# Substitutions in an antibody Fv designed against ribosomal protein uS15

The target was uS15, an RNA-binding protein of the small ribosomal subunit.

Target sequence: MSVTAERKAQIIKEFATVEGDTGSPEVQVAILTERINNLTEHFKDHKKDNHSRRGLLALVSSRRSLLDYLKKKDEARYTKLIGALGIRR

Starting design: VH: QVQLVQSGAEVKKPGASVKVSCKASGYIFSLLPIHWVRQAPGQGLEWMGWISPGNGDTNYAQKVQGRVTMTADTSTSTAYMDLRSLRSDDTAVYYCARNDYKHGIDVWGQGTTVTVSS VL: DIVMTQTPLSLSVTPGQPASISCKSSQSVQVSPGFNVLYWYLQKPGQPPQLLIYEASNRFSGVPDRFSGSGSGTDFTLKISRVEAEDVGIYYCMQFLNLLATFGQGTKVEIK

The two are predicted to dock like this:
């Protein structure tokens, strides 16, 4: 499920690390989290959609990779981000 | 304007349950945790737990583990806290509060008074 | 659980004088140099708590510069350089390390 341009702009504003930041790990993880949430909600009504299930697994994997990268690079930013999004581990 | 508006006061008997609601507006409800914090009369703040509204993940304080359920409805931007098997020492004001990415817990609801008495 | 201990629990201050509140944690709440998962709140009479200081030392928007936070690891301090009548209330420290929060007991600040 896509994220609307309006919603993406809100996410960028909330999670940007500097003004103009559209691509930091924080912004990317937040956008992925919204896409994961939207796709998870889709499954409540479309449980047999295996294409979307593969898509969800890919999003979760991508988010994990970004989080692992951020944790290695800067544990403070990682800790702040998972707290703000309520992401366990 | 970020705003959290809670349900009204409740009076309960010991052994009953209570469900407090918290309606959020002015921010991305699905992405940011809602915390629940209570305050018994004349006492300090006691953190009860949080919920991540977009996926339903929760984390509860040990003292209330097993008696509390936190839920969220993203379609109405409303979080709920259900506390079961009420005791007189559950008498408190119950607050919801949202977590902001930059600042942590920065906006609080007005509080809901729950009185548990025989 | 990380226990947060505030001292003093009550403080009576002459207007215009400084106040200082200590918060000690049973375990370090420092993630890295300069990053401590430690917050200060003020609860004015009859109101919900409001955020004053985030990440140990940063003033929240609209908080007067007479409030300052300092410390790291296990020892933290909130200072009010000149206490005013509007500063009356109960001050709490809170930690949120490992997605579990705990509050200190609170410090009641009064004007005498």
């Amino acid at each position: 499920m896509s994220v609307t341009a309006e919603r993406k702009a809100q996410i960028i504003k909330e999670f940007a690390t500097v003004e103009g930041d559209t691509g930091s790990p924080e912004v990317q993880v937040a956008i992925l989290t919204e896409r994961i949430n939207n796709l998870t909600e889709h499954f409540k009504d479309h449980k047999k959609d295996n294409h979307s299930r593969r898509g969800l697994l890919a999003l979760v994997s991508s988010r994990r990779s970004l989080l692992d990268y951020l944790k290695k690079k800067d544990e403070a930013r990682y800790t702040k981000l998972i707290g703000a999004l309520g992401i366990r581990r | 304007q970020v705003q959290l508006v809670q349900s009204g006061a409740e009076v309960k008997k010991p052994g009953a349950s209570v469900k407090v609601s918290c309606k959020a507006s002015g921010y991305i409800f699905s992405l940011l945790p809602i915390h629940w914090v209570r305050q018994a009369p004349g006492q300090g703040l006691e953190w009860m737990g949080w919920i991540s509204p977009g996926n339903g993940d929760t984390n509860y304080a040990q003292k209330v583990q097993g008696r509390v359920t936190m839920t969220a409805d993203t379609s109405t931007s409303t979080a709920y806290m259900d506390l079961r098997s009420l005791r007189s020492d559950d008498t408190a004001v119950y607050y919801c509060a949202r977590n902001d990415y930059k600042h942590g817990i920065d906006v609080w609801g007005q509080g809901t008074t729950v009185t548990v008495s025989s | 659980d990380i226990v947060m201990t505030q001292t003093p629990l009550s403080l009576s201050v002459t207007p215009g004088q400084p106040a200082s509140i200590s918060c000690k944690s049973s375990q370090s709440v420092q993630v890295s140099p300069g990053f401590n998962v430690l917050y200060w709140y003020l609860q004015k009479p009859g109101q919900p708590p409001q955020l004053l200081i985030y990440e140990a030392s940063n003033r929240f928007s609209g908080v007067p510069d007479r409030f300052s936070g300092s410390g790291s690891g296990t020892d933290f301090t909130l200072k009010i350089s000149r206490v005013e009548a509007e500063d009356v209330g109960i001050y709490y420290c809170m930690q949120f390390l490992n997605l579990l929060a705990t509050f200190g007991q609170g410090t009641k600040v009064e004007i005498k």

The site brought together helical surfaces from both ends of the target. On one side lay the stretches from R7 to F15 and from E26 to N37. On the other lay the helix from E75 to L85 and the following loop, G86 to R88.

Binder residues carry the label VH or VL, for the heavy or light variable domain, and unlabelled residues belong to the target. Numbering runs sequentially along each chain and follows no antibody scheme. Every statement about binding rests on a computed assessment of a predicted structure, with nothing measured.

In the starting design, VH I28 and VH L31 of CDR-H1 lay against the target around I11, and VH S30 formed a hydrogen bond with E34. CDR-H2 met the stretch from L85 to R88, while VH Y101 of CDR-H3 sat among F15, E26, K80, L81 and A84. VL covered the last helix, where VL E55 made a salt bridge with K80.

Round 1. The substitution VH G54N gave a far poorer predicted binder than the starting design, which remained the running best. The glycine, in CDR-H2, had only grazed N37. The variant could not be placed reliably on the target, so its contacts were unknown. Glycine may have been needed for its small size or for a backbone turn that other residues adopt less easily.

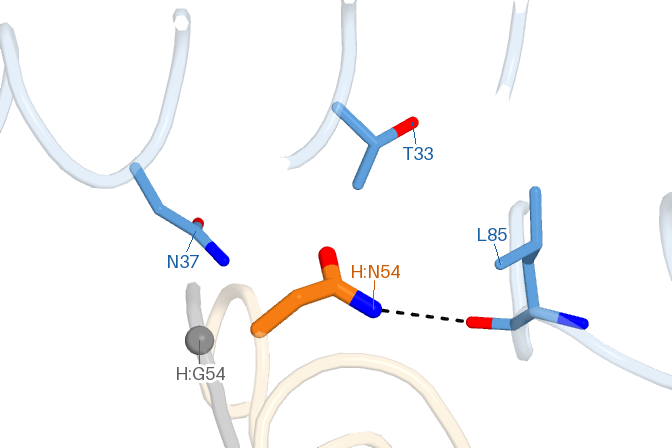
VH G54N is shown with target residues T33, N37 and L85, with the old residue in gray, the new one in orange and the target's residues in blue. In every panel, a dashed line is a polar contact in that particular model; the text counts only contacts that most of the models share.

Round 2. With VH D57E, predicted binding stayed about the same, and the aspartate was retained. This CDR-H2 residue had scarcely reached R88, whereas the longer glutamate lay against it and formed a salt bridge. An exposed charge pair may gain little, because both partners give up water and freedom of movement to form it.

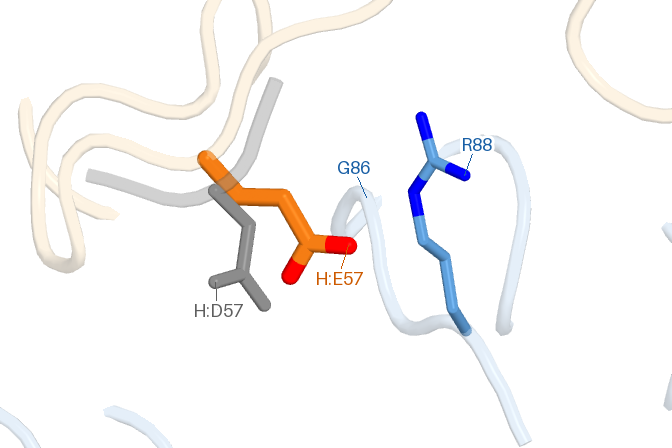
VH D57E is shown beside target residues G86 and R88.

Round 3. VL S32A made no appreciable difference to predicted binding and was not carried forward. Serine and alanine at this CDR-L1 position both merely brushed A76, which suggested that the hydroxyl contributed little to the interface.

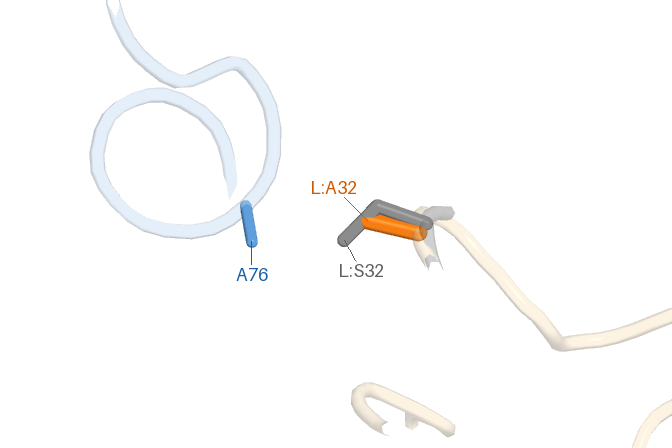
VL S32A is shown with target residue A76.

Round 4. VH L32F produced a better predicted binder, which became the running best. The leucine in CDR-H1 had made only glancing contact with E14, F15 and A84, but phenylalanine packed against E14 and F15. Its broad ring probably covered a surface that leucine could not fill. Elsewhere, VH W50 came to rest on R88, and hydrogen bonds appeared from the VH S30 backbone to N37 and from VH T74 to E41.

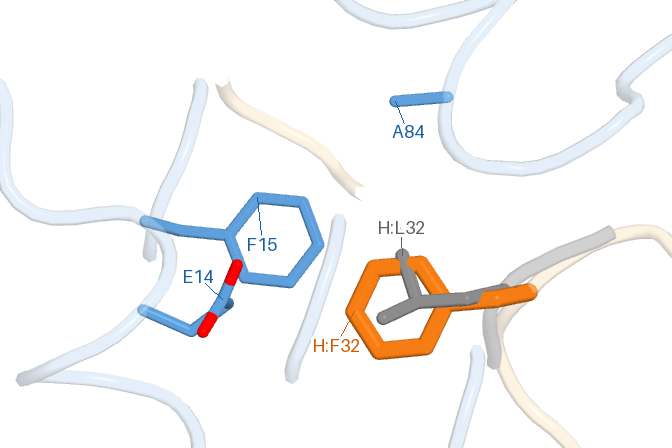
VH L32F is shown among target residues E14, F15 and A84.

Round 5. The VH F32W variant was expected to be a weaker binder, so phenylalanine stayed. Tryptophan kept the packing on E14 and F15, reached A84 and L85, and donated a hydrogen bond to E14. VH I28 and VH N99 also gained hydrogen bonds, but VH L31 lost its packing on E34, VL V31 on E75 and VL F35 on T79. The larger ring may have gained local contacts by disturbing the fit of the whole Fv.

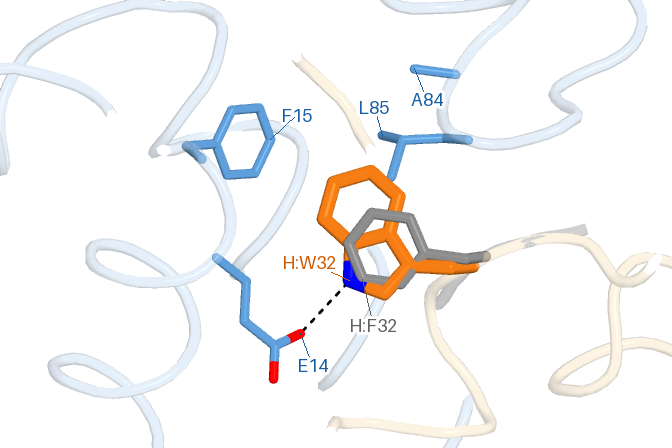
VH F32W is shown with target residues E14, F15, A84 and L85.

Round 6. VH N99W left predicted binding essentially unchanged and was set aside. The asparagine in CDR-H3 had lightly touched G83 and A84. Tryptophan packed against A84, while the hydrogen bond between VH T74 and E41 disappeared. The position appeared to accept bulk without any net benefit.

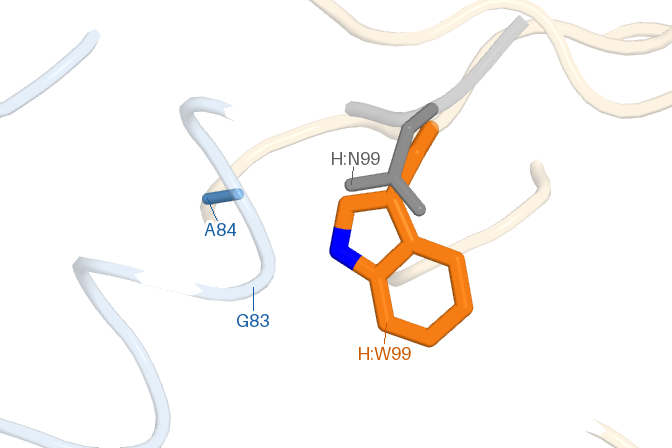
VH N99W is shown next to target residues G83 and A84.

Round 7. A stronger binder was expected from VH N55S, and this variant became the running best. Both asparagine and serine made only marginal contact with N37, so the contacts did not explain the gain. The smaller residue may have suited the CDR-H2 loop beside VH G54.

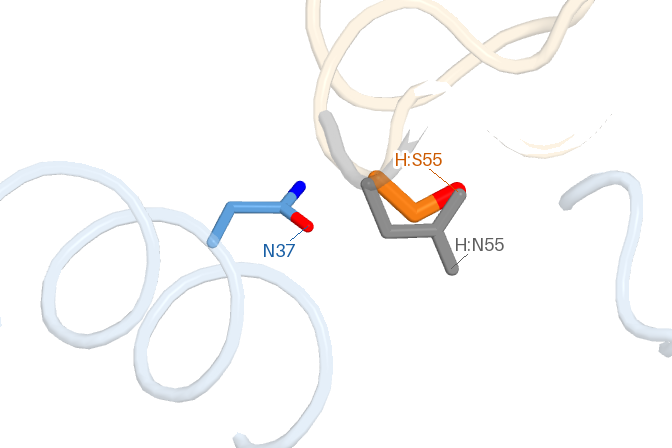
VH N55S is shown with target residue N37.

Round 8. VH I105P yielded a poorer predicted binder and was dropped. Neither residue at this CDR-H3 position made lasting contact with the target. Nevertheless, VH W50 lost its packing on R88 and VL F96 its packing on G83, although VL N98 gained a hydrogen bond to R89. Proline restricts the backbone and removes an amide hydrogen, so it may have acted indirectly by reshaping the loop.

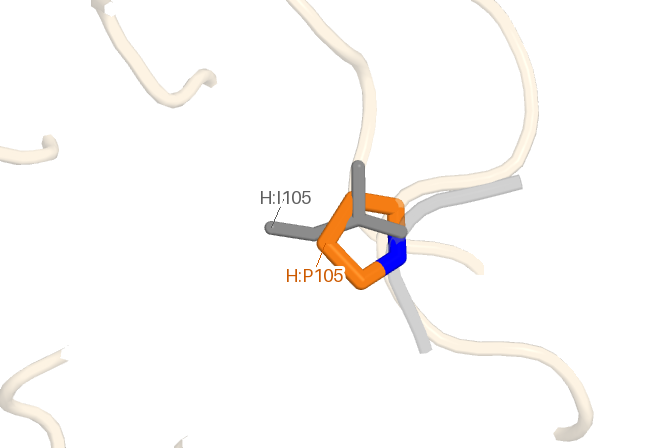
VH I105P is shown with no target residue near enough to be drawn.

Round 9. The VH T58W variant was about level with the running best in predicted binding and was not adopted. This CDR-H2 position formed a hydrogen bond to R88 through its backbone both before and after, which probably explained its tolerance of a much larger side chain. New contacts from VH N99 to A84 and VL L99 to G83 came with losses from VH P33 to A84 and VH S52 to L85.

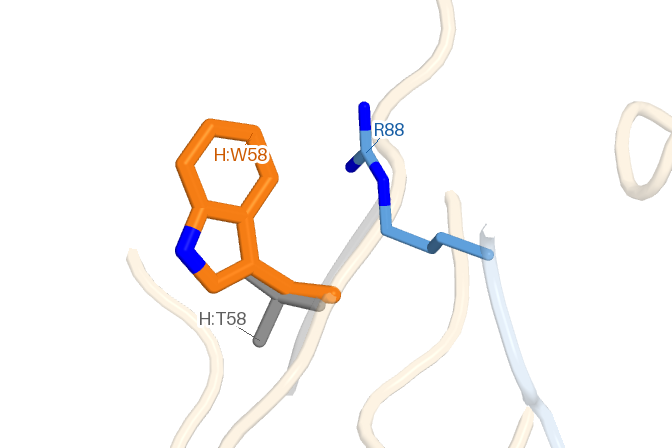
VH T58W is shown beside target residue R88.

Round 10. VH I28V was expected to give a weaker binder, and isoleucine was kept. Both residues packed against R7 and Q10, and the variant even added contacts from VH Y101 to E26 and VL L99 to G83. The contacts therefore offered no clear cause, although valine, one carbon smaller, may have buried less surface against the first helix.

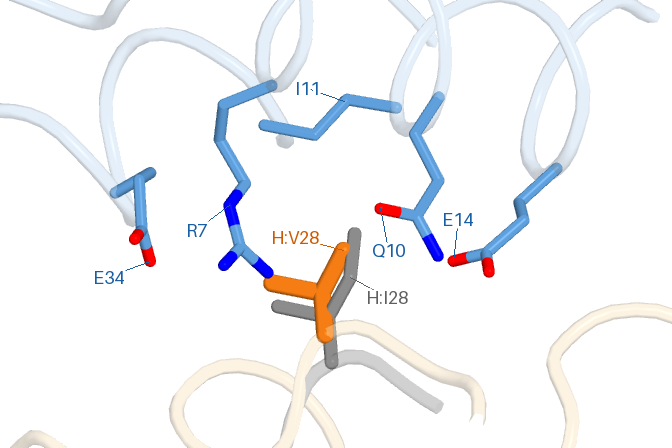
VH I28V is shown with target residues R7, Q10, I11, E14 and E34.

Round 11. With VH D57L, the design was a poorer predicted binder, and the running best stood. Leucine packed against R88, which aspartate had hardly touched, but VH W50 lost its own contact with that arginine. Since glutamate had been tolerated here, a negative charge near R88 may have mattered, or leucine may have drawn the arginine away from the tryptophan.

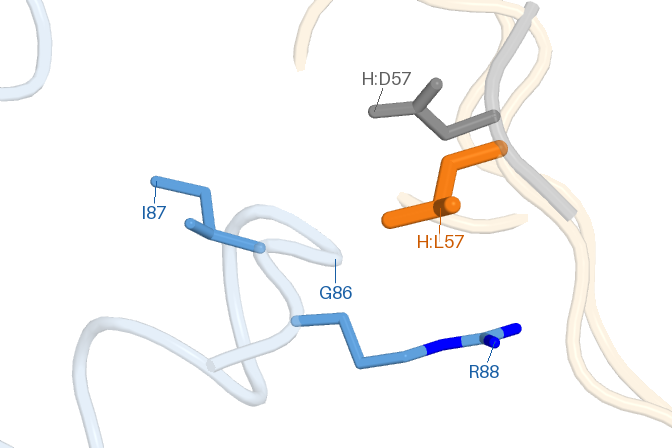
VH D57L is shown alongside target residues G86, I87 and R88.

Round 12. VL F35L led to a poorer predicted binder and was discarded. The phenylalanine in CDR-L1 had spanned A76, T79 and K80, about one turn of the last helix. Leucine held only A76, and VL V31 also lost its packing on E75. The reach and flat face of the ring seemed important for covering this surface.

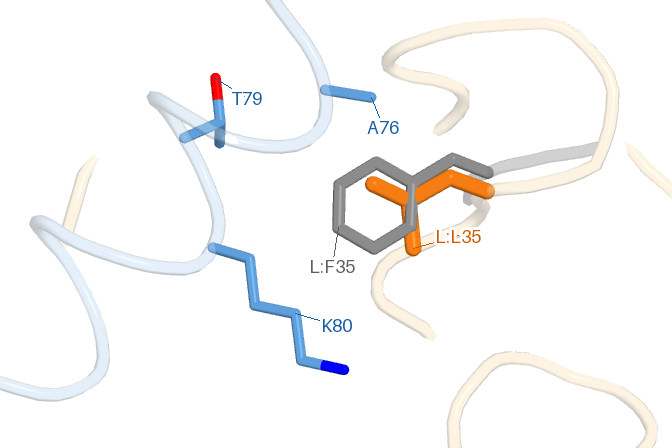
VL F35L is shown with target residues A76, T79 and K80.

Round 13. The VH P33A variant was expected to be a stronger binder and became the running best. Proline had packed against A84 and L85, whereas alanine formed a backbone-to-backbone hydrogen bond with A84. Proline has no amide hydrogen to donate, so supplying one plausibly accounted for the gain. VH I28 also gained packing and a backbone hydrogen bond with E14, and VH N99 settled against A84. In exchange, VH Y101 lost its packing on A84, and VL V31 on A76 and T79.

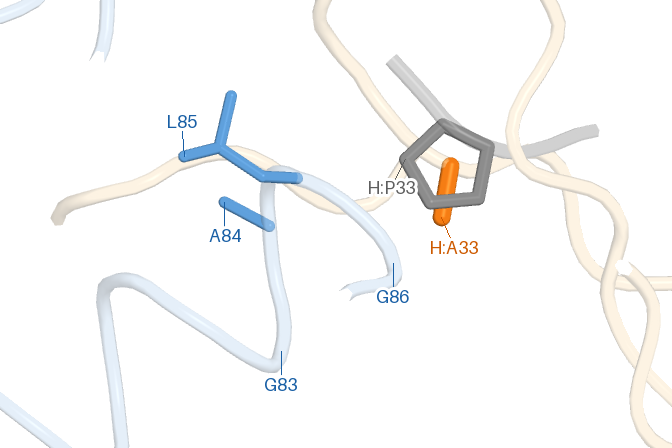
VH P33A is shown beside the target stretch from G83 to G86.

Round 14. Predicted binding hardly moved with VH S30N, so serine remained. Its hydrogen bond to E34 gave way to faint contacts between the asparagine and R7, E34 and N37, while VH L31 gained packing on E34. Either the hydrogen bond was worth little or the neighboring contact made up for it.

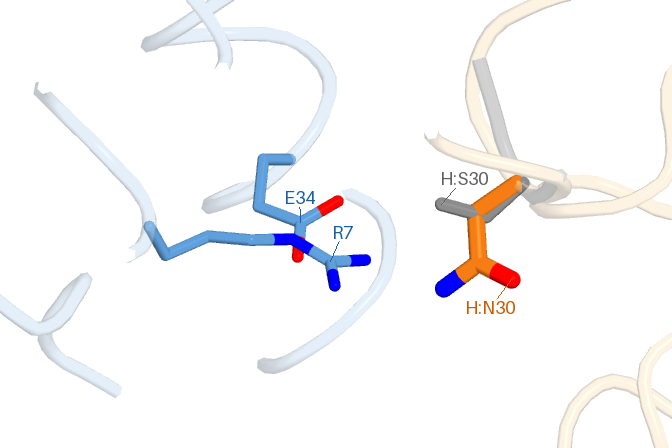
VH S30N is shown with target residues R7 and E34.

Round 15. VH G54K was expected to make a far weaker binder and was rejected. Lysine packed against N37, which glycine had only skimmed, and VH F32 gained contact with A84. However, the hydrogen bonds from the VH I28 backbone to E14 and from VH S30 to E34 were lost. Two quite different side chains had now fared badly here, supporting the inference that the available space or the loop shape called for glycine.

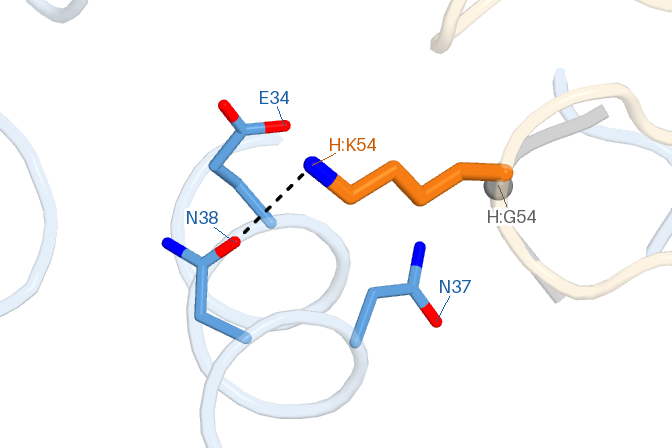
VH G54K is shown near target residues E34, N37 and N38.

Round 16. VH F32Y gave a comparable predicted binder, and the running best was unchanged. Tyrosine preserved the packing on E14 and F15 and added a hydrogen bond to E14, while VH L31 gained contact with E34. The shared six-membered ring probably supplied the useful interaction, with the new bond doing little more than replacing bonds to water.

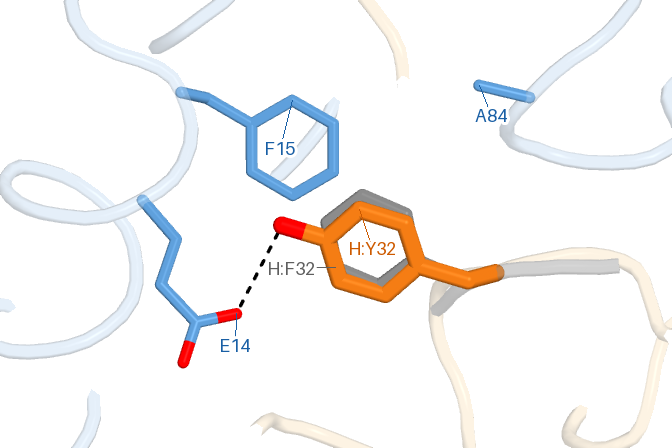
VH F32Y is shown with target residues E14, F15 and A84.

The best design of the series carried VH L32F, VH P33A and VH N55S. It was a far better predicted binder than the starting design, and its interface was modelled with confidence.

Final design: VH: QVQLVQSGAEVKKPGASVKVSCKASGYIFSLFAIHWVRQAPGQGLEWMGWISPGSGDTNYAQKVQGRVTMTADTSTSTAYMDLRSLRSDDTAVYYCARNDYKHGIDVWGQGTTVTVSS VL: DIVMTQTPLSLSVTPGQPASISCKSSQSVQVSPGFNVLYWYLQKPGQPPQLLIYEASNRFSGVPDRFSGSGSGTDFTLKISRVEAEDVGIYYCMQFLNLLATFGQGTKVEIK

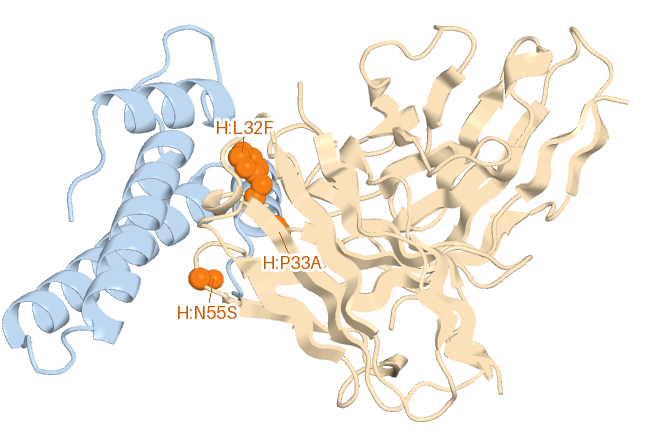
The whole final complex is shown with the target in pale blue, the binder in pale orange and the side chains that differ from the start as orange spheres.

Against this target, the predictions favored a CDR-H1 that bridged the first and last helices. That meant isoleucine over valine at VH 28, phenylalanine or tyrosine at VH 32 against E14 and F15, and alanine at VH 33 with its backbone free to bond to A84. In CDR-H2, they favored glycine at VH 54, serine over asparagine at VH 55, and an acidic residue at VH 57 near R88. On the last helix, they preferred phenylalanine to leucine at VL 35.

Much of the remaining interface rested on residues that were never varied. VH L31 and VH Y101 packed around F15, VH W50 and VH S52 held the stretch from L85 to R88, VL F96 and VL L99 covered G83 and I82, and VL E55 paired with K80.

The predictions weighed most heavily against replacing VH G54. They also disfavored tryptophan or leucine at VH 32, leucine at VH 57, and proline at VH 33 or VH 105. Extra bulk at VH 58 or VH 99 brought no advantage, nor did an added salt bridge or side-chain hydrogen bond guarantee one. Overall, they favored side chains sized to the helical surfaces and loop backbones able to hydrogen-bond to the target.